Side-chain replacements in a nanobody directed at a DUF5666 protein

The nanobody considered here covers a surface of strands and loops on a DUF5666 domain-containing protein from Alphaproteobacteria. The strands contribute several nonpolar side chains, the loops are rich in glycine, and charged residues occur in both. All structures and changes in binding described below are computed predictions; none has been measured.

Target sequence: MRFALALVATAAALSLPALAQTTGSYTWTGYGSGGGVGGSTNCSSYKMKIDVTVSGTAVKGLFQQQGRPQRHFEATADANGAFRTKAQVGDGGVMDVKGTINASTAGVVLDGYCKFDAKLKKI

Starting binder sequence: EVQLVESGGGLVQPGRSLTLSCAASGSISSKYVMGWYRQAPGKQRELVAAIVGTRPKYADSVKGRFTISRDNAKNSIYLQMNSLRPEDTALYYCARWDPGDFESFYWGQGTQVTVSS

Predicted structure:
């Protein structure tokens, strides 16, 4: 009776999901141009460099606008590779952060007044 | 240097309305973002509403209930808060910043809004 259960239970271990169970650390990089609610043209003059590094479910982001300090965020990705968090900026400013990590690409949105929507490529 | 002074906070019952005001020293130029952040106990500060020129932006949680506006003659911005809920309870801060420069924030002192029965 007990021995028949062991034969069935191992079937789940034969097919590893491609989810956050992979070892190692992987990075996606790219730029996001600024966009505004209602078409503000001032936002489009701003560009944000964004790097996202993933290890397991842990997400670490670095972002920087040219000539300004580099900032960071940390998040945990869900089973679909999605994450949401907040990033501290300036003297108490906060940006909302969301993104999705795929095998070859990542999407990240940094949302202040200007919205930096970036499509990142794996390196 | 810019100084920002908030007013209009208080204790209100759920479903009621409240208007916050923020008066600025000097011009509130259309190139700067003026806005409202809020911070509830134990939470991070979050953006509530912002305006540059005549273009508002709202957090999803307040869309349809809150309206930001600007009065250039009074060098002021306002937050009309309708249909208030207990989860709107927070310290509300007026702020001014450049849309792409998140290192140059100017903050008011904050005004408390408490929504309770």
């Amino acid at each position: 009776m007990r021995f028949a259960l062991a034969l069935v239970a191992t079937a789940a271990a034969l097919s590893l999901p491609a989810l956050a169970q992979t070892t190692g650390s992987y990075t996606w990089t790219g730029y996001g141009s600024g966009g505004g609610v209602g078409g503000s043209t001032n936002c489009s003059s701003y560009k944000m460099k964004i790097d996202v590094t993933v290890s397991g479910t842990a997400v670490k982001g670095l972002f920087q606008q040219q000539g300004r300090p580099q900032r960071h965020f940390e998040a945990t990705a869900d089973a679909n590779g999605a994450f949401r968090t907040k990033a501290q900026v300036g003297d108490g400013g906060v940006m909302d952060v969301k993104g999705t990590i795929n095998a070859s690409t990542a999407g990240v949105v940094l949302d202040g007044y200007c919205k930096f929507d970036a499509k990142l490529k794996k390196i | 240097e810019v100084q920002l002074v908030e007013s209009g906070g208080g204790l209100v019952q759920p479903g009621r309305s409240l208007t916050l005001s923020c008066a600025a020293s000097g011009s509130i130029s259309s190139k700067y973002v003026m806005g409202w952040y809020r911070q509830a106990p134990g939470k991070q500060r979050e953006l509530v509403a912002a305006i540059v020129g005549t273009r508002p932006k709202y957090a999803d949680s307040v869309k349809g209930r809150f309206t930001i506006s600007r009065d250039n003659a009074k060098n002021s911005i306002y937050l009309q808060m309708n249909s208030l809920r207990p989860e709107d309870t927070a310290l509300y801060y007026c702020a001014r910043w450049d849309p792409g420069d998140f290192e140059s924030f100017y903050w008011g002192q904050g005004t408390q809004v408490t929504v309770s029965s």

Residues are numbered sequentially along each chain, not by an antibody scheme, and CDR1 to CDR3 are the binder's recognition loops. Each trial makes replacements in the working design, the best binder so far.

Trial 1. Relative to the starting design, R55Q with E103F is predicted to weaken association with the target. In the binder's CDR2, Arg55 rests against target Gly38 and hydrogen-bonds to its backbone. In CDR3, Glu103 lies against target Pro69 and forms a salt bridge with target Arg71. Both charges are removed, but the variant cannot be placed reliably on the target, so its contacts are unknown.

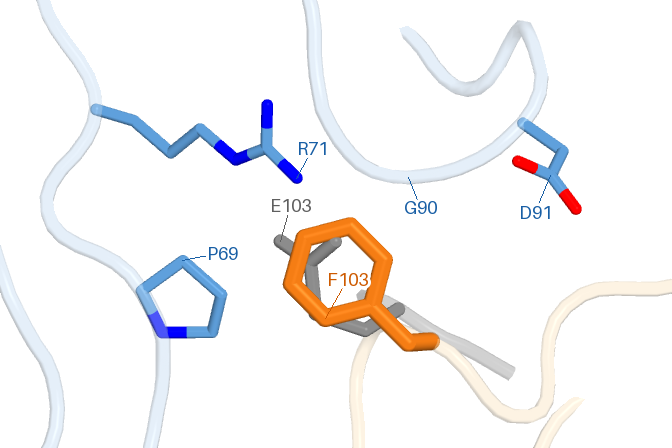
E103F, overlaid on the starting pose near target Pro69 and Arg71, with the old side chain gray, the new one orange and target residues blue. The close-ups each come from a single predicted structure, whose polar contacts are dashed; the text follows the consensus of the predictions, so the two can differ.

Trial 2. For the R55H and G100D variant, predicted affinity falls relative to the starting design. Binder Gly100, in CDR3, hydrogen-bonds through its backbone to target Gln65. Aspartate adds bulk and charge and restricts the backbone, which may disturb this bond. No dependable complex emerges to test that idea, and the starting design stays.

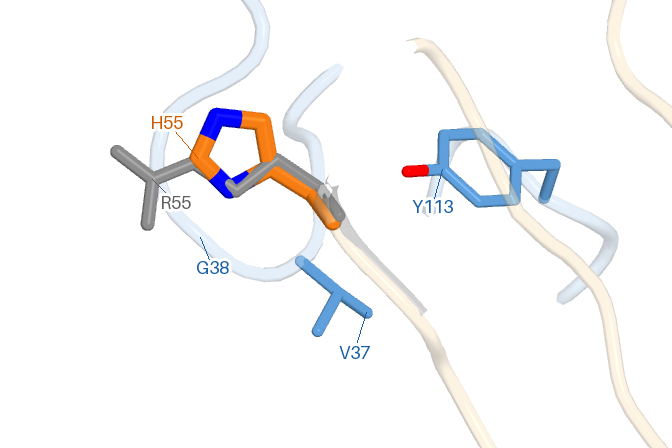
R55H, overlaid on the starting pose near target Val37, Gly38 and Tyr113.

Trial 3. Following R55H and F102I, computed affinity increases over that of the starting design. In CDR3, Phe102 contacts target Val89, Met95 and Phe116. Ile102 gives up the last of these but adds target Met48, Phe63 and Gln65, with a backbone hydrogen bond to that glutamine. The smaller, branched side chain may fit this largely nonpolar patch better. Binder His55 loses arginine's contacts with target Gly38 but keeps the backbone bond to target Tyr113. Because R55H also appears in trial 2, isoleucine is the likelier source of the gain, although neither replacement is tested alone. Both enter the working design.

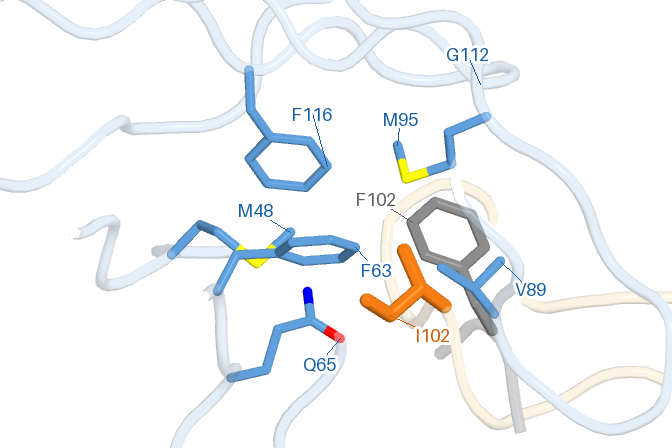
F102I among target Met48, Phe63, Gln65, Val89, Met95 and Phe116.

Trial 4. Relative to the working design, P99V with G100D greatly weakens the modelled association. Binder Pro99 only grazes target Cys43, Tyr113 and Cys114, while its neighbour Gly100 bonds to target Gln65. Proline and glycine both have unusual backbone preferences, so the pair may help shape CDR3. The variant's own placement is uncertain.

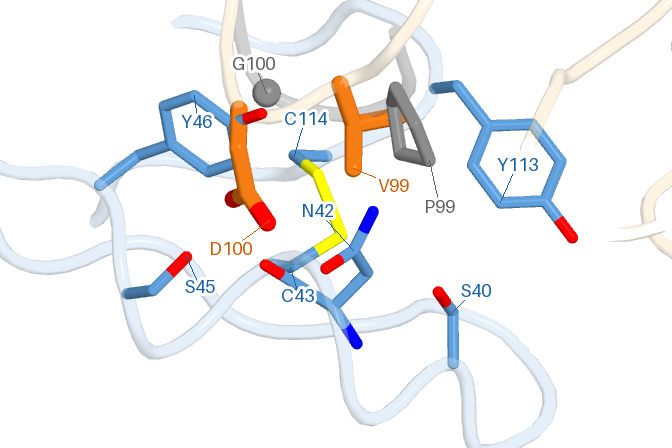
P99V and G100D, overlaid on the working pose near target Cys43, Tyr46, Tyr113 and Cys114.

Trial 5. For the I102M and E103M variant, expected affinity falls far below that of the working design. Methionine keeps binder position 102 nonpolar but is longer and more flexible than isoleucine, and at 103 it cannot form the salt bridge to target Arg71. Without a trustworthy structure, either explanation remains conjecture.

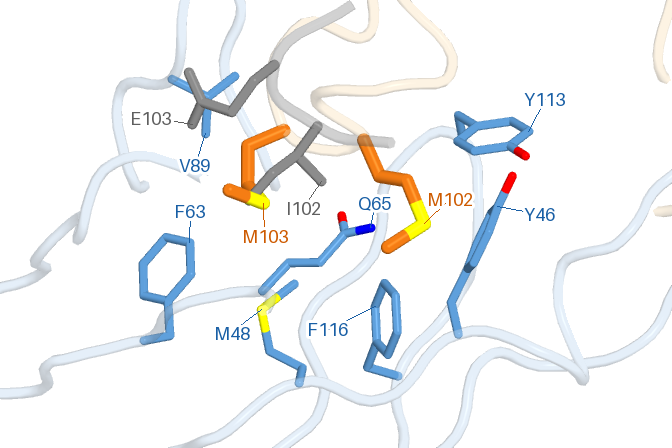
I102M and E103M, with target Met48, Phe63, Gln65 and Val89.

Trial 6. Following K57Q and E103R, predicted affinity decreases sharply from that of the working design. Lys57, in CDR2, forms a salt bridge with target Asp111, bonds to the backbone of target Gly112 and lies against target Tyr113. Glutamine lacks its charge, while arginine at 103 would bring a positive charge toward target Arg68 and Arg71. Lost attraction and added repulsion are both plausible, though the new contacts are unresolved.

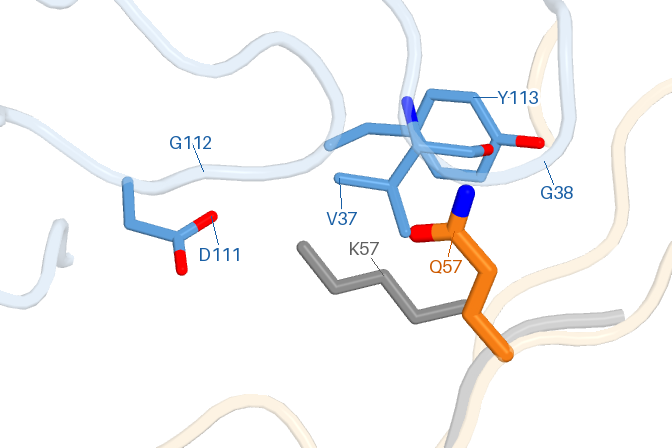
K57Q, overlaid on the working pose near target Asp111, Gly112 and Tyr113.

Trial 7. Compared with the working design, K57T with E103D is predicted to weaken association severely. Threonine has neither the reach nor the charge with which lysine engages target Asp111. Aspartate keeps the negative charge at binder position 103 but is one carbon shorter. No clear binding geometry results, so keeping that charge is evidently not enough in this pairing.

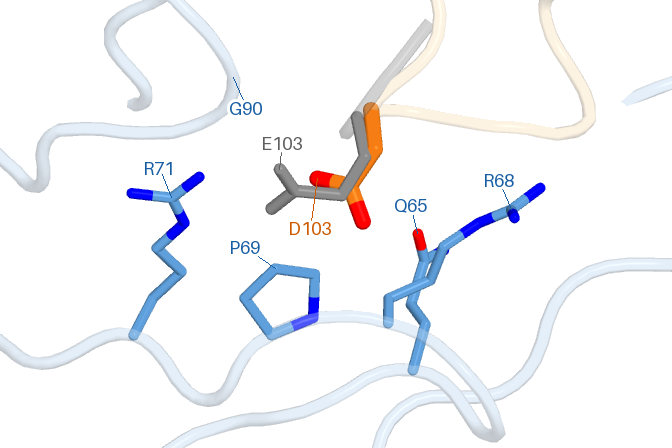
E103D, overlaid on the working pose near target Arg68, Pro69 and Arg71.

Trial 8. For the V33P and E103D variant, computed affinity falls steeply relative to the working design. Val33, in CDR1, is among the binder side chains gathered around target Tyr113. Proline removes a backbone hydrogen-bond donor and could distort this support. The complex is poorly defined, however, and the shortened acid at 103 could equally be responsible.

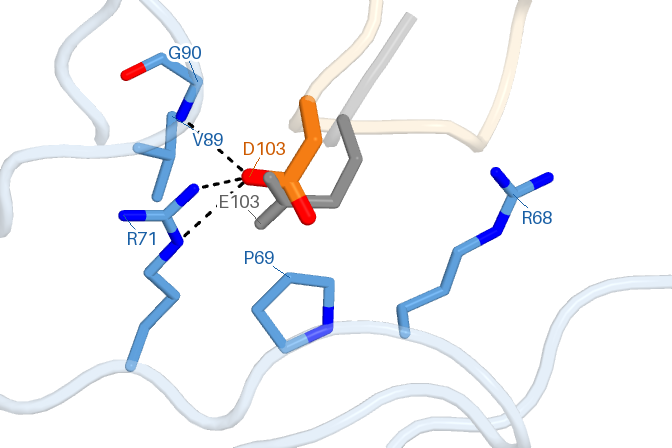
E103D, with target Arg68, Pro69, Arg71 and Val89.

Trial 9. Following D101W and I102A, modelled affinity decreases greatly against the working design. Binder Asp101 touches target Tyr46 and pairs with target Arg68, and tryptophan puts a large neutral ring in its place. Alanine removes most of the side chain that meets target Met48, Phe63 and Val89. Crowding at one position and a gap at the next are possible, but no reliable structure confirms either.

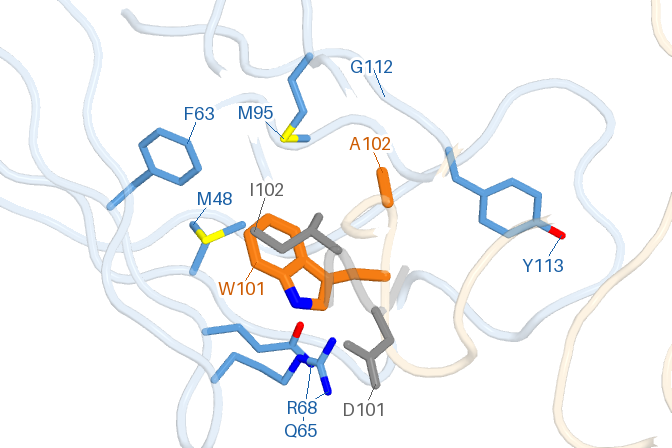
D101W and I102A, with target Met48, Phe63, Gln65 and Arg68.

Trial 10. Relative to the working design, G100I with E103R makes the predicted association far weaker. Isoleucine may hinder the binder backbone's approach to target Gln65, and arginine would again face target Arg68 and Arg71. The variant finds no settled position. Every replacement of binder Gly100 so far accompanies a loss, though always alongside another change.

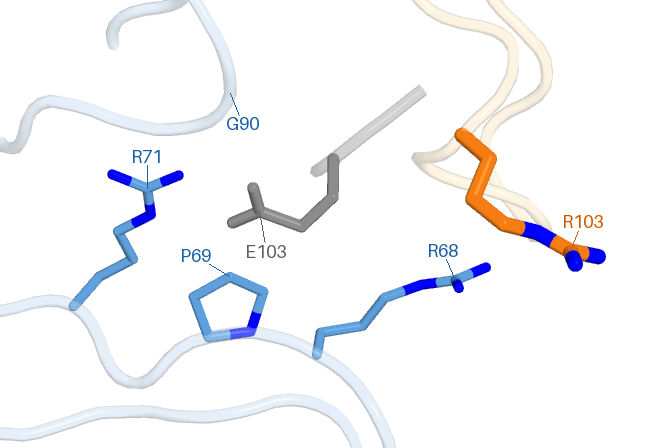
E103R, overlaid on the working pose near target Arg68, Pro69 and Arg71.

Trial 11. For the P99N and E103A variant, expected affinity drops far below that of the working design. Asparagine may loosen CDR3 by removing the proline ring. Alanine can make no salt bridge to target Arg71 and offers little surface to target Arg68 and Pro69. These inferences rest on the old contacts, as the new ones cannot be assigned.

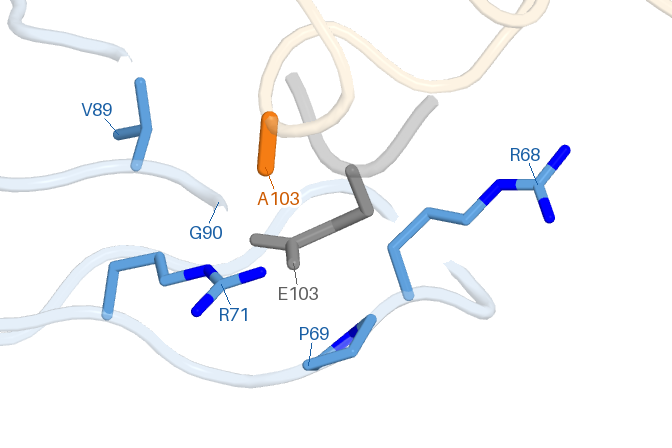
E103A, with target Arg68, Pro69 and Arg71.

Trial 12. Following V52Q and F105L, predicted affinity decreases steeply, with the working design as reference. Val52, in CDR2, contacts target Tyr113, and Phe105, in CDR3, lies on target Gly93. Glycine leaves the backbone exposed, and a flat ring may cover it better than leucine does. How this variant would sit is unclear.

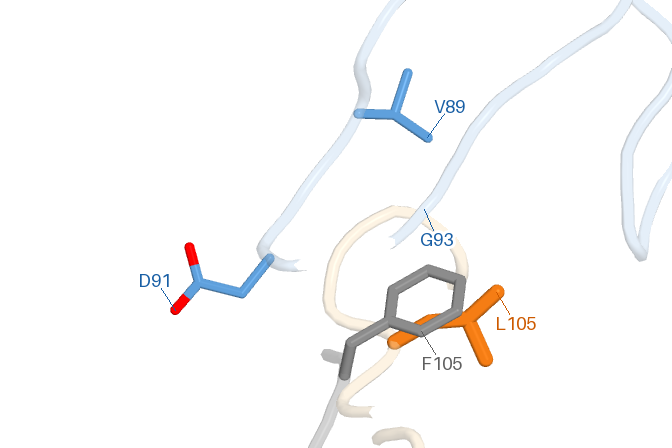
F105L, with target Val89, Asp91 and Gly93.

Trial 13. Relative to the working design, V52Q with D98N leaves the computed association essentially unaltered. Binder Gln52 keeps the contact with target Tyr113 and adds a hydrogen bond to target Ser40. Position 98, in CDR3, only brushes target Tyr46 as either acid or amide. Elsewhere, binder Pro99 gains contact with target Tyr113, while some framework packing on target Gly92 and Gly93 disappears. The variant is not carried forward, but its tolerance of Gln52 points to F105L as the likelier cause of the loss in trial 12.

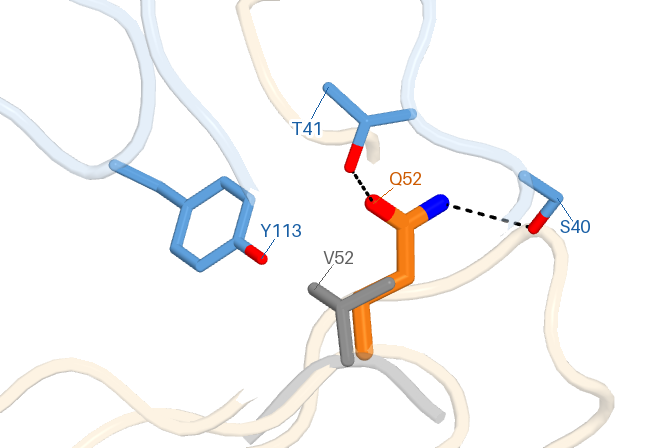
V52Q, with target Ser40, Thr41 and Tyr113.

Trial 14. For the E103Y and F105N variant, modelled affinity falls sharply relative to the working design. Tyrosine forfeits the salt bridge to target Arg71, and asparagine substitutes a small polar amide for the ring on target Gly93. With no credible bound structure, this trial alone cannot apportion the loss.

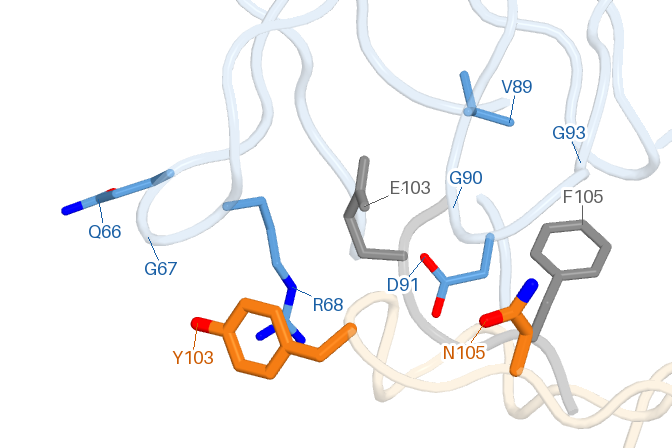
E103Y and F105N, overlaid on the working pose near target Arg68, Val89 and Gly93.

Trial 15. Following V52L and S104N, predicted affinity increases over that of the working design. Binder Leu52 still meets target Tyr113 and, being longer than valine, also reaches target Thr41. In CDR3, Ser104 has no consistent target contact, whereas Asn104 lightly touches target Arg68 and Asp91. The added contacts are modest and some framework packing is lost, so they explain the gain only in part. Both replacements join the working design.

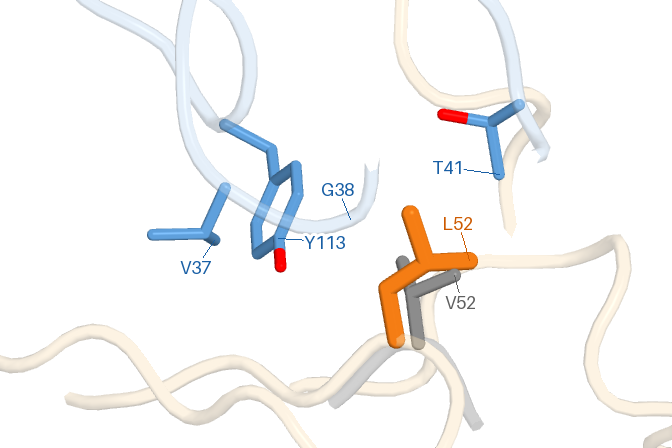
V52L, with target Val37, Gly38, Thr41 and Tyr113.

Trial 16. Relative to the working design, I51M with E103Y is predicted to strengthen association greatly. In CDR2, Ile51 makes no lasting target contact, and Met51 only skims target Tyr113. Binder Tyr103 keeps glutamate's packing on target Arg68 and Pro69 but loses the salt bridge to target Arg71. An aromatic ring can lie favorably against arginine and proline, which may compensate.

The wider interface also shifts. Binder Tyr37 gains a hydrogen bond to the backbone of target Val94, and binder His55 and Lys57 reach target Ser40 and Val37, respectively. Among the losses is the salt bridge between binder Asp101 and target Arg68. Neither replacement can be credited alone, and both are carried forward. The result also casts suspicion on F105N in trial 14, although the background differs.

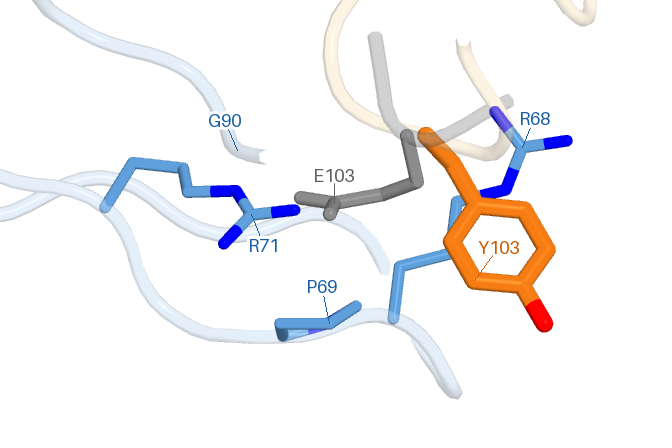
E103Y, with target Arg68, Pro69, Arg71 and Gly90.

Trial 17. For the V33Y and I102E variant, computed affinity falls far below that of the working design. Binder Ile102 now contacts target Met48, Phe63, Gln64, Gln65, Arg68, Arg71 and Val89. Despite the arginines, glutamate would probably bury a charge among nonpolar groups, while tyrosine at binder position 33 may crowd target Tyr113. The variant has no well-defined placement and is set aside.

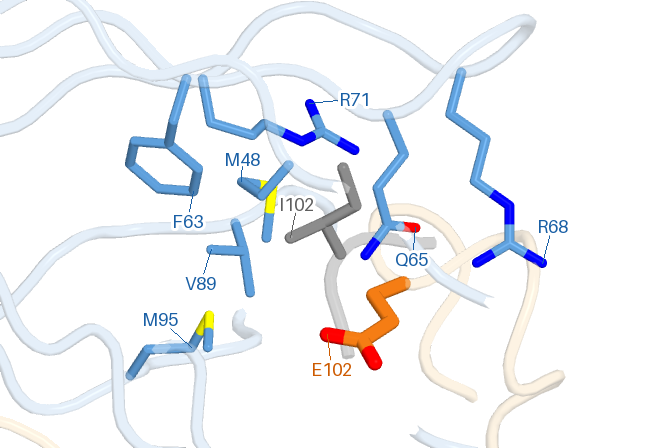
I102E, overlaid on the working pose near target Met48, Phe63, Arg71 and Val89.

The best design of the series is that of trial 16, which carries I51M, V52L, R55H, F102I, E103Y and S104N. Its interface is modelled with confidence, and its predicted binding is far better than that of the start.

Final binder sequence: EVQLVESGGGLVQPGRSLTLSCAASGSISSKYVMGWYRQAPGKQRELVAAMLGTHPKYADSVKGRFTISRDNAKNSIYLQMNSLRPEDTALYYCARWDPGDIYNFYWGQGTQVTVSS

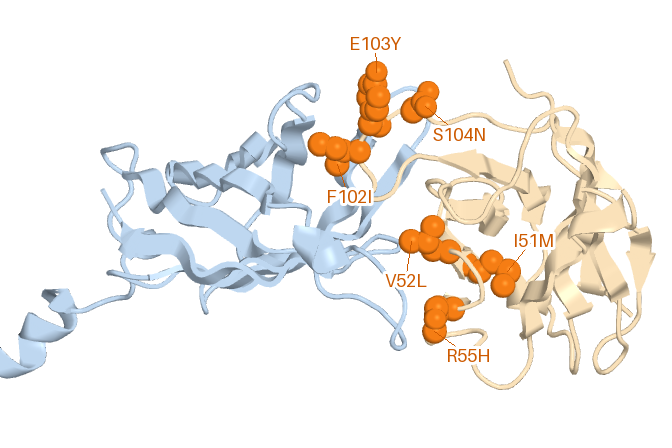
The final complex, with the target pale blue, the binder pale orange and side chains that differ from the start as orange spheres.

The predictions favor a binder that engages two regions of this target. Around target Tyr113, they favor nonpolar side chains at binder positions 33, 50 and 52, here valine, alanine and leucine, although glutamine is tolerated at 52. Nearby, binder His55 meets the target loop from Gly38 to Ser40, and binder Lys57 supplies a long, positive side chain for target Asp111.

In the second region, the predictions favor a branched hydrophobic residue, isoleucine, at binder position 102 against target Met48, Phe63 and Val89. They also favor tyrosine at 103 against target Arg68 and Pro69, in a design that includes Met51, and phenylalanine at 105 over target Val89 and Gly93. Binder Pro99 and Gly100 are retained, and framework Tyr37, Arg45 and Trp107 hydrogen-bond to the target backbone between Asp91 and Val94.

Because the replacements come in pairs, the cautions are inferences. The predictions disfavor binders that replace Pro99 or Gly100, remove the charge at 57 or the ring at 105, put proline or tyrosine at 33, or place arginine at 103. At position 102, they count against a very small, flexible or charged side chain.